Scientist: The target is a bacterial 2-hydroxy-3-oxopropionate reductase, with this sequence: MTKAAFCGLGRMGVPMAARLLEAGHDVAVWNRTPERGASLVENGASQATSPAEAAAGAEVVITMLADPQALELVVFGEDGVAAGVRPGCAFVEMSTIGVDAVLSLAARLPDGVDMLDAPVLGSVPQATDGTLKIFVGGDETVLERCRPVLEAMGTPRHLGALGAGAAMKLVANSTLGVLMCGLAEALALADALGLEEAAVLDVLAESPIGATVKSKRTKVESGVYEPNFTLALAAKDLGLVTSAAEAAALELRLAPAAQAWLERAATSGLGDLDYSAVIADVRGRPASGGSPPT

The starting design is a 77-residue minibinder: GEEVAQMLYKLREDINSAIDTADSIREALRRNWGDNGDAQEMMSDLSDIMVSLSKIYGKVMNMAVRARKLVRAEEAQ

Here is the predicted structure of the unmutated complex.
């Protein structure tokens, strides 16, 4: 049993924190909208009034937040995590942020507070089942202290020093956006050449891009793109990829092209839909999130 | 098997969207009529609704976990 604080109760945070309760950990939760913690409190979590209060009693503090501005406020803002953590606490950041952001965050934590960057691969179903893949950067002895908490949520894999988890997440995410935009262009090309959609999808399902086709086919056929991973987040993640490449003087050509597609789709109003909605944008077709017509 | 688990994930997302909408309405009430007594009552009602929906979200999430266990039991045979 570990005393844990969990800050950030969004789509991923609620099921992740629920896995900690299921595993028998003592969990304090905090969210800007405290009502989102109601099911966790019903199941034995304590509700903190601030991130600092959640952190003050914790051996492990977890943050899972949608954007860097929220992370900054939650950690370093008034009554933030940094104001409440005590020496010997491990801070485990599980959001998707860049390597430089991880290192900057660690440099600003109080003395005696250890840090892991531990972003995840998987979406809400894997968070719900406790089957996330967790990419861990940081000191291996700090990882071993956090392992019971991390193993409640998925399978941790130690990748190296602090920042290595964030780096691996960028590498993994760089392929998701590129493959999806490749499929989008293939389907747009098929439209222009007069091919039947069902036949094209059948052929592509058996091709090297087949796994991507099979995972998104129902959405493509229906035009209903209920989000597993939002298009806005995919665009943000590709922005982190291209920024990391620029900082390393590395030329990438596919990632910037995919980023441009995703950003265009986001500014066209598709940002809250599944990232596969970029297919609809590239093809010039309507897309919805599953709301029935009135 | 997998169809039921997928349907439960959809139900969960519908509930989550309802929570988001309730929060958005509450923010709109505060911005437009924050000092009005009736608006304050509606904002309080929306907070109660969000609590109830969040508890229902938790129940559906637990059902989804149980459905995945049933699918795994079928695959093990």
């Amino acid at each position: 049993m570990t005393k844990a604080a969990f800050c950030g109760l969004g789509r991923m945070g609620v099921p992740m924190a629920a896995r900690l309760l299921e595993a028998g950990h003592d969990v304090a939760v905090w969210n800007r909208t405290p009502e989102r913690g109601a099911s966790l409190v019903e199941n034995g979590a304590s509700q903190a009034t601030s991130p600092a209060e959640a952190a003050a009693g914790a051996e492990v503090v977890i943050t899972m937040l949608a954007d860097p501005q929220a992370l900054e406020l939650v950690v370093f803002g008034e009554d933030g995590v940094a104001a409440g953590v005590r020496p010997g606490c491990a801070f485990v950041e599980m959001s998707t942020i860049g390597v430089d952001a991880v290192l900057s965050l660690a440099a600003r934590l109080p003395d005696g507070v250890d840090m892991l960057d531990a972003p995840v691969l998987g979406s809400v179903p894997q968070a719900t089942d406790g089957t996330l893949k967790i990419f861990v950067g940081g000191d291996e002895t700090v990882l071993e202290r956090c392992r019971p908490v991390l193993e409640a949520m998925g399978t941790p894999r130690h990748l190296g020093a602090l920042g290595a988890g964030a780096a691996m997440k960028l590498v993994a995410n760089s392929t998701l956006g590129v493959l999806m935009c490749g499929l989008a262009e293939a389907l747009a090309l098929a439209d222009a050449l007069g091919l039947e959609e069902a036949a094209v999808l059948d052929v592509l399902a058996e091709s090297p891009i087949g796994a991507t086709v099979k995972s998104k086919r129902t959405k493509v056929e229906s035009g209903v793109y209920e989000p597993n991973f939002t298009l806005a987040l995919a665009a943000k993640d590709l922005g982190l990829v291209t920024s990391a490449a620029e900082a390393a003087a590395l030329e990438l050509r596919l990632a910037p092209a995919a980023q441009a597609w995703l950003e265009r789709a986001a500014t066209s109003g598709l940002g809250d839909l599944d990232y596969s909605a970029v297919i609809a944008d590239v093809r010039g077709r309507p897309a919805s999130g599953g709301s029935p017509p009135t | 098997g997998e169809e039921v688990a997928q349907m439960l994930y959809k139900l969960r997302e519908d509930i989550n969207s309802a929570i988001d909408t309730a929060d958005s309405i509450r923010e709109a009430l505060r911005r437009n009529w924050g000092d009005n007594g009736d608006a304050q009552e509606m904002m309080s009602d929306l907070s109660d609704i969000m609590v109830s929906l969040s508890k229902i979200y938790g129940k559906v999430m637990n059902m989804a976990v149980r459905a995945r266990k049933l699918v795994r039991a079928e695959e093990a045979q």

Where does it sit?

Colleague: Two binder helices cover a mostly helical site. There the target offers charged side chains, including Arg11, Glu35, Arg36, Asp129 and Glu226, and nonpolar ones such as Val14, Pro15, Val124 and Pro125. Every structure and binding verdict here is computed, not measured. Each step is compared with the best design so far, the reference.

Scientist: Binder Ser54 hydrogen-bonds to the backbone of target Glu35. Does S54T compromise binding?

Colleague: Yes, severely, in the prediction. Thr54 keeps that bond and adds contact with target Arg36 and Ala38. Its extra methyl probably crowds a spot close to the target's backbone.

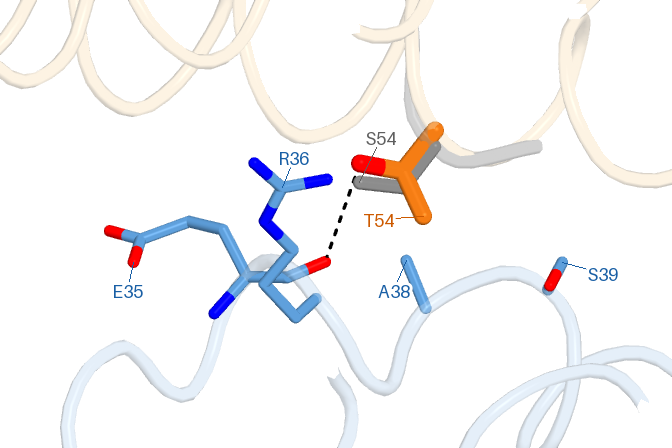
S54T beside target Glu35, Arg36 and Ala38, with the old side chain gray, the new one orange and target residues blue. Dashes in these pictures mark polar contacts in a single prediction; the text counts only contacts that most of the models share.

Scientist: Binder Arg12 lies against target Val124 and hydrogen-bonds to Thr128. Does R12W make the binder stickier?

Colleague: Yes, it is predicted to be stickier and becomes the reference. Trp12 gives up the hydrogen bond but rests on target Arg11 as well as Val124. Removing a positive charge near Arg11 may be what helps.

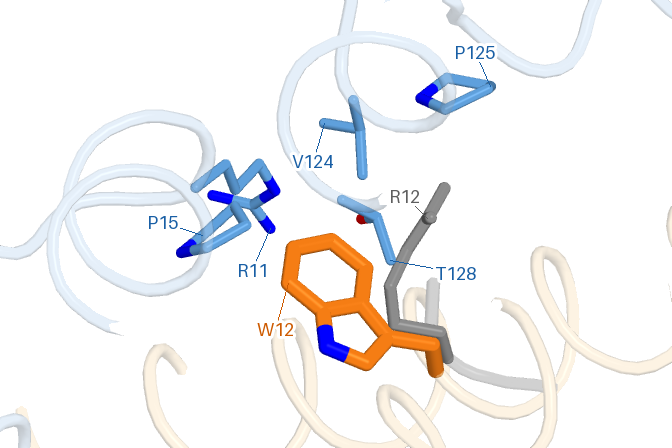
R12W with target Arg11, Val124 and Thr128.

Scientist: Binder Asn16 contacts target Arg11, Asp23 grazes target Thr33, and Arg68 forms a salt bridge with target Asp129. True or false: N16K+D23Y+R68K would favor binding.

Colleague: False; predicted binding is far worse. The variant cannot be placed reliably on the target, so its contacts are unknown. Lysine near target Arg11 could be repelled, but no replacement can be singled out.

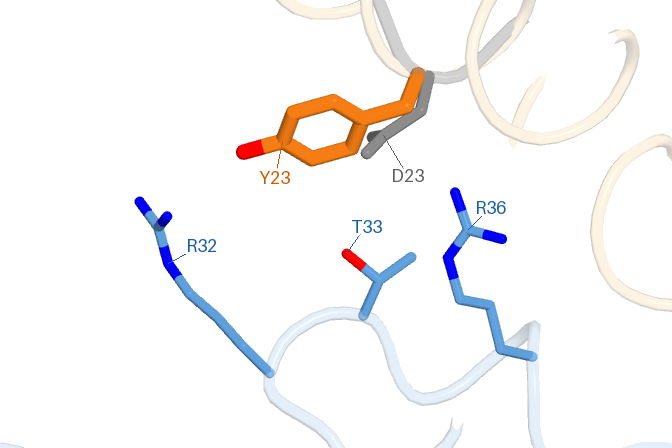
D23Y, laid onto the earlier design's pose, near target Arg32, Thr33 and Arg36.

Scientist: Binder Trp12 rests on target Arg11 and Val124, Asp23 skims target Thr33, and Arg26 pairs with target Glu35. Does W12F+D23L+R26Y compromise binding?

Colleague: Yes, it is expected to. Phe12 retains only Val124, Leu23 still hardly reaches Thr33, and Tyr26 finds no lasting partner. The lost salt bridge and reduced packing are plausible costs.

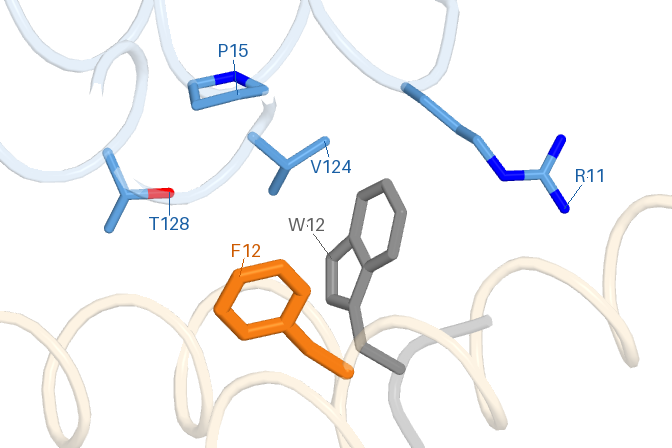
W12F with target Arg11 and Val124.

Scientist: Binder Tyr9 sits against target Pro125, Asp23 brushes target Thr33, and Met50 leans on target Glu35. Does Y9F+D23P+M50L make it stickier?

Colleague: No, much less sticky, as modelled. Phe9 touches target Val124 and Pro125, and the other two keep their contacts, though binder Ser47 no longer rests on Glu35. Those shifts explain little; proline may disturb the first helix.

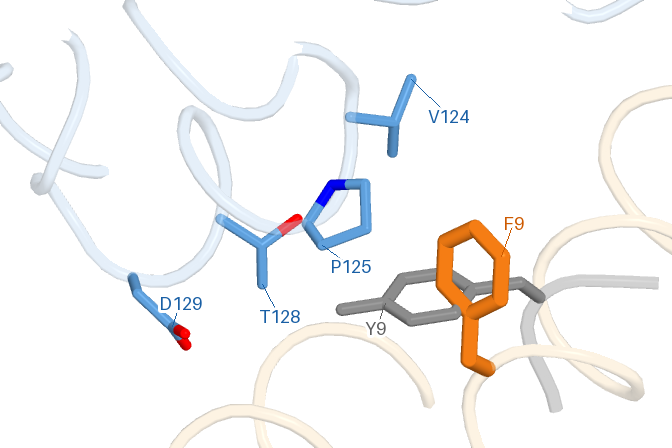
Y9F with target Val124, Pro125 and Asp129.

Scientist: Binder Trp12, Glu13 and Ser17 all meet target Arg11, through packing, a salt bridge with packing, and a faint touch, respectively. True or false: W12M+E13D+S17N would favor binding.

Colleague: True, by prediction, and this becomes the reference. Met12 only grazes target Val124 and Thr128, Asp13 keeps the salt bridge, and Asn17 remains peripheral. Elsewhere, binder Ser54 gains contact with target Arg36, and binder Asp14 is no longer close to target Glu226. Less repulsion between those acids may help, but the credit belongs to the set.

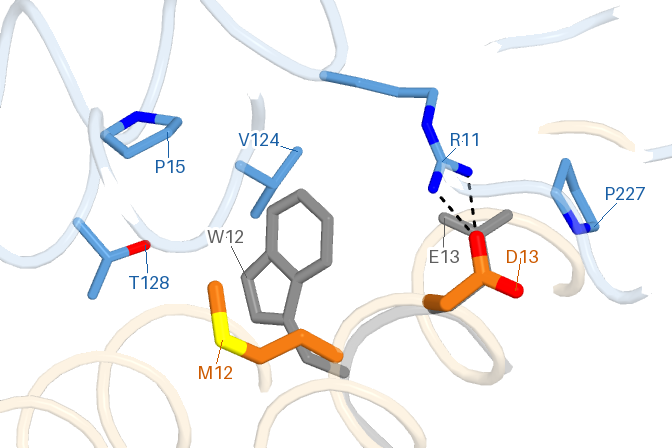
W12M+E13D with target Arg11, Val124 and Thr128.

Scientist: Binder Ile19 contacts target Arg36, Met50 target Glu35, and Lys55 target Ala38 and Glu42. Does I19L+M50S+K55R compromise binding?

Colleague: No, predicted binding roughly matches the reference, which stays. Those contacts persist, while salt bridges join Arg55 to Glu42 and binder Asp23 to Arg36. Such pairs may gain little over interacting with water.

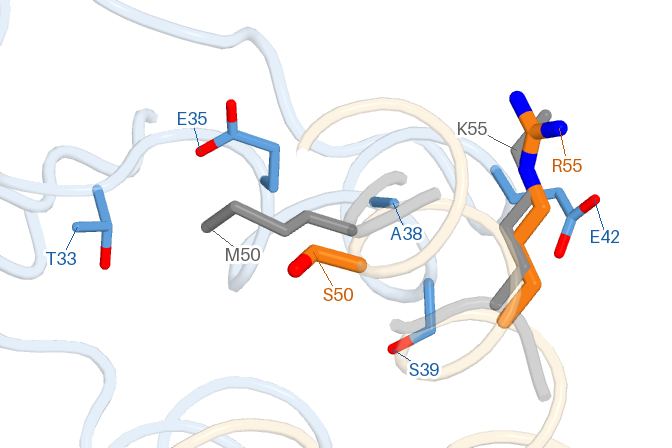
K55R+M50S with target Glu35, Ala38 and Glu42.

Scientist: In the reference, Tyr9 touches target Pro125 and Thr128 and hydrogen-bonds to Asp129. Binder Asp13 pairs with target Arg11, and Met61 covers target Pro15 and Ala18. Is Y9F+D13G+M61V stickier?

Colleague: No, it is predicted to be far less sticky. Phe9 keeps its packing but lacks the bonding hydroxyl, Gly13 cannot form a salt bridge, and Val61 merely brushes Thr128. These losses probably add up.

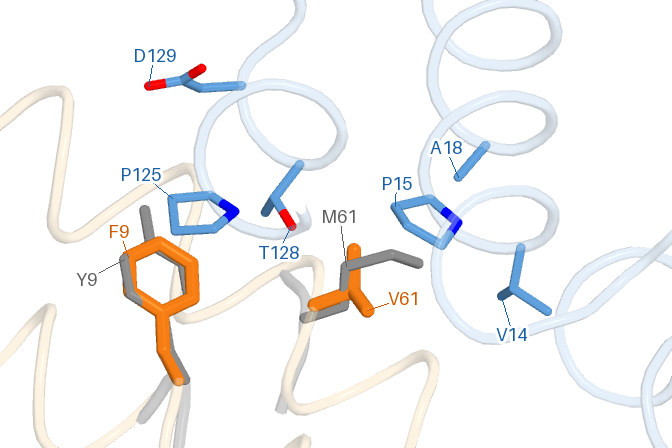
Y9F+M61V with target Pro15, Ala18, Pro125 and Asp129.

Scientist: Binder Asp13, Asp20 and Arg26 form salt bridges with target Arg11, Arg36 and Glu35, respectively. True or false: D13S+D20A+R26E would favor binding.

Colleague: False; it strongly disfavors computed binding. Ser13 manages a hydrogen bond to Arg11, Ala20 scarcely reaches Arg36, and Glu26 puts negative charge beside Glu35. Losing the charge match is the likely cause.

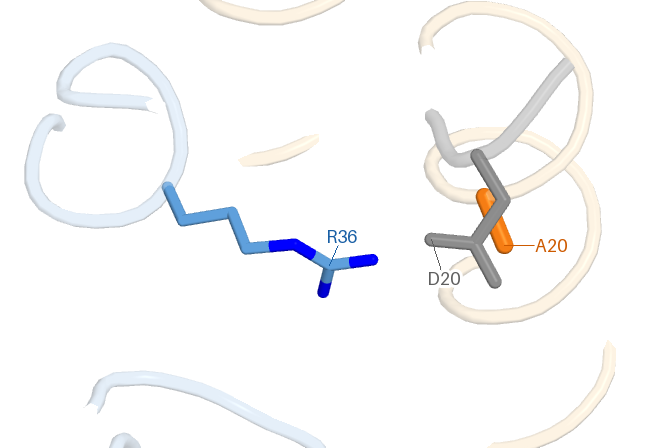
D20A with target Arg36.

Scientist: Binder Asn16 rests on target Arg11, Asp23 grazes target Thr33, and Tyr57 covers target Val14. Does N16V+D23M+Y57L compromise binding?

Colleague: Yes, modelled binding weakens. Val16 still meets Arg11 and Met23 settles against Thr33, but Leu57 has no consistent contact, and binder Ile19 leaves target Arg36. Leucine may be too short to stand in for the ring.

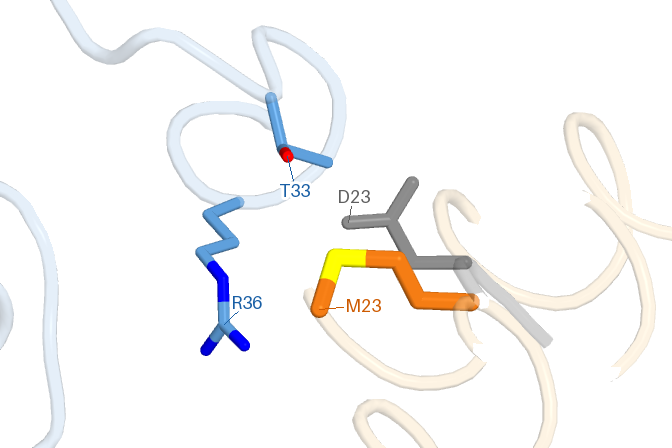
D23M with target Thr33 and Arg36.

Scientist: Binder Ser47 touches and hydrogen-bonds to target Glu35. Does S47R make it stickier?

Colleague: No, about equally sticky in the prediction, so Ser47 stays. Arg47 trades the hydrogen bond for a salt bridge with Glu35. Restraining its long, flexible side chain may cancel any gain.

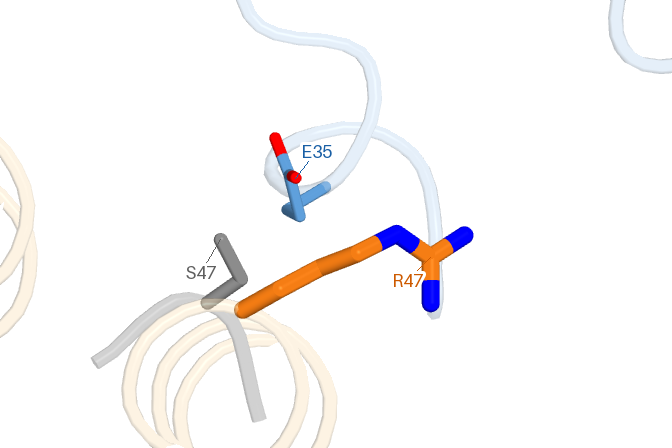
S47R with target Glu35.

Scientist: Binder Tyr9 meets target Pro125, Thr128 and Asp129; Ser54 meets target Glu35 and Arg36; Lys55 meets target Ala38 and Glu42. True or false: Y9L+S54Y+K55M would favor binding.

Colleague: False; a large loss is predicted. Leu9 retains only Pro125, Tyr54 hydrogen-bonds to Arg36 instead of the Glu35 backbone, and Met55 keeps lysine's contacts. Binder Ile19 and Val51 both lose packing, suggesting that the bulky ring displaces its neighbors.

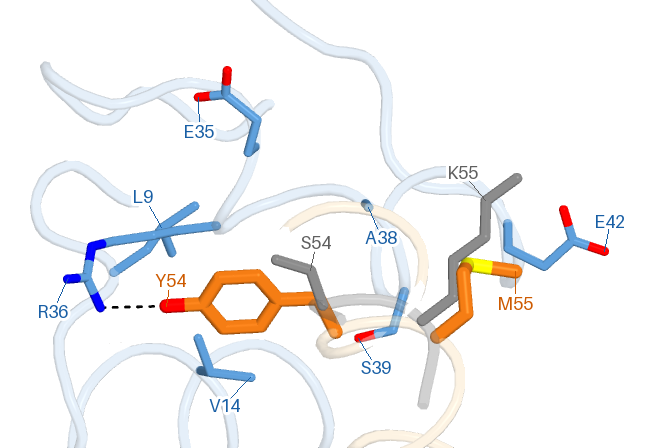
S54Y+K55M with target Glu35, Arg36, Ala38 and Glu42.

Scientist: Binder Tyr9 has those same partners, Met12 skims target Val124 and Thr128, and Asp13 pairs with target Arg11. Does Y9S+M12I+D13L compromise binding?

Colleague: Yes, predicted binding falls sharply. All three new side chains make only glancing contacts, and binder Asp14 again approaches target Glu226. Losing both the tyrosine's interactions and the salt bridge probably matters most.

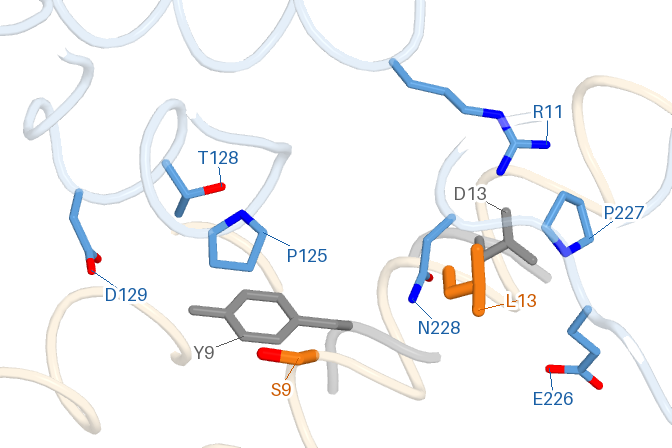
Y9S+D13L with target Arg11, Pro125, Asp129 and Glu226.

Scientist: Binder Arg26 pairs with target Glu35, Ser54 bonds to that residue's backbone, and Gly58 just reaches target Ser39. Is R26K+S54D+G58N stickier?

Colleague: No, far less sticky, as computed. Lys26 keeps the salt bridge, Asp54 shifts its hydrogen bonding to target Ala38 and Ser39, and Asn58 presses on Ser39. The new contacts don't explain the drop; crowding, or partly burying the aspartate, might.

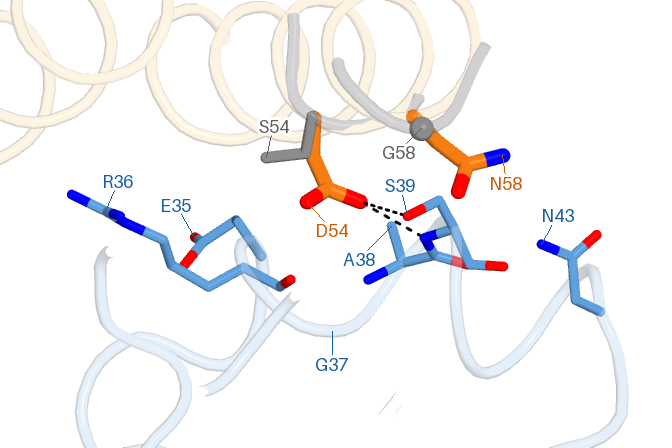
S54D+G58N with target Glu35, Ala38 and Ser39.

Scientist: Binder Lys10 and Arg68 form salt bridges with target Glu226 and Asp129, while Gly58 brushes target Ser39. True or false: K10R+G58D+R68T would favor binding.

Colleague: False; it is expected to disfavor binding. Arg10 has no stable partner, Thr68 hardly reaches Asp129, and Asp58 lies against Ser39. Binder Ser54 also switches its backbone bond to target Arg36. The missing salt bridges plausibly contribute.

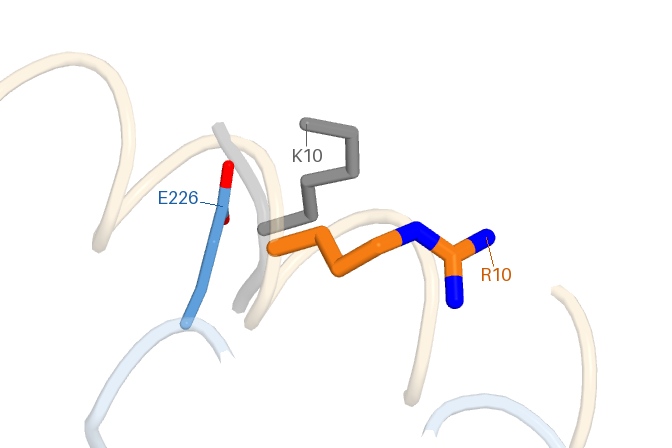
K10R with target Glu226.

Scientist: Binder Ile19 leans on target Arg36. Does I19V compromise binding?

Colleague: No, predicted binding is about the same, and the reference stays. Val19 still contacts Arg36, so isoleucine's extra carbon seems dispensable.

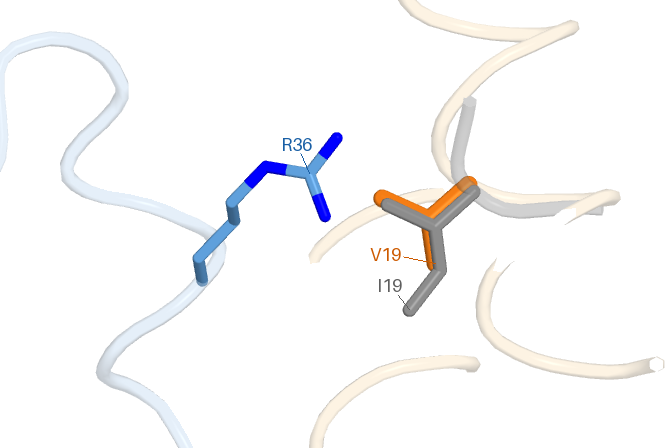
I19V with target Arg36.

Scientist: Which design comes out best?

Colleague: The one carrying R12M+E13D+S17N relative to the start. Its interface is confidently modelled and its predicted binding is far better: GEEVAQMLYKLMDDINNAIDTADSIREALRRNWGDNGDAQEMMSDLSDIMVSLSKIYGKVMNMAVRARKLVRAEEAQ

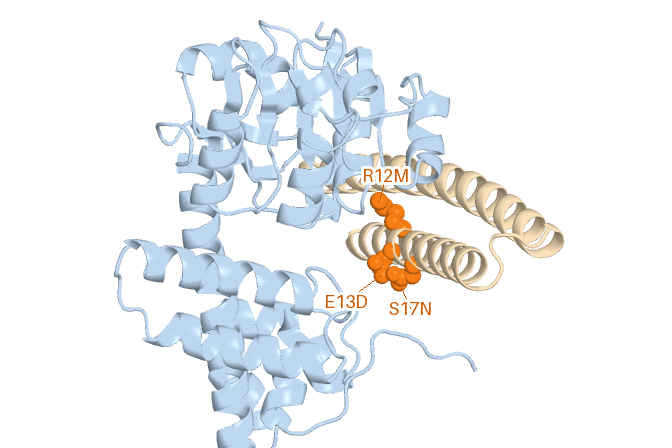
The final complex, with the target pale blue, the binder pale orange and side chains that differ from the start as orange spheres.

Scientist: So what does this target want from a binder?

Colleague: The predictions favor matched charges: acids at binder positions 13 and 20 for target Arg11 and Arg36, and binder Lys10, Arg26 and Arg68 for target Glu226, Glu35 and Asp129. They favor keeping binder Tyr9 for packing and hydrogen bonding, and large side chains, Tyr57 and Met61, over target Val14, Pro15 and Ala18. Most of that is inferred from combined replacements.

Single replacements point to a small serine at binder position 54 and an uncharged residue at 12, while 19 and 47 tolerate some change. The predictions argue against enlarging position 54, putting proline in the first helix, or setting like charges face to face, and extra salt bridges do not guarantee a gain.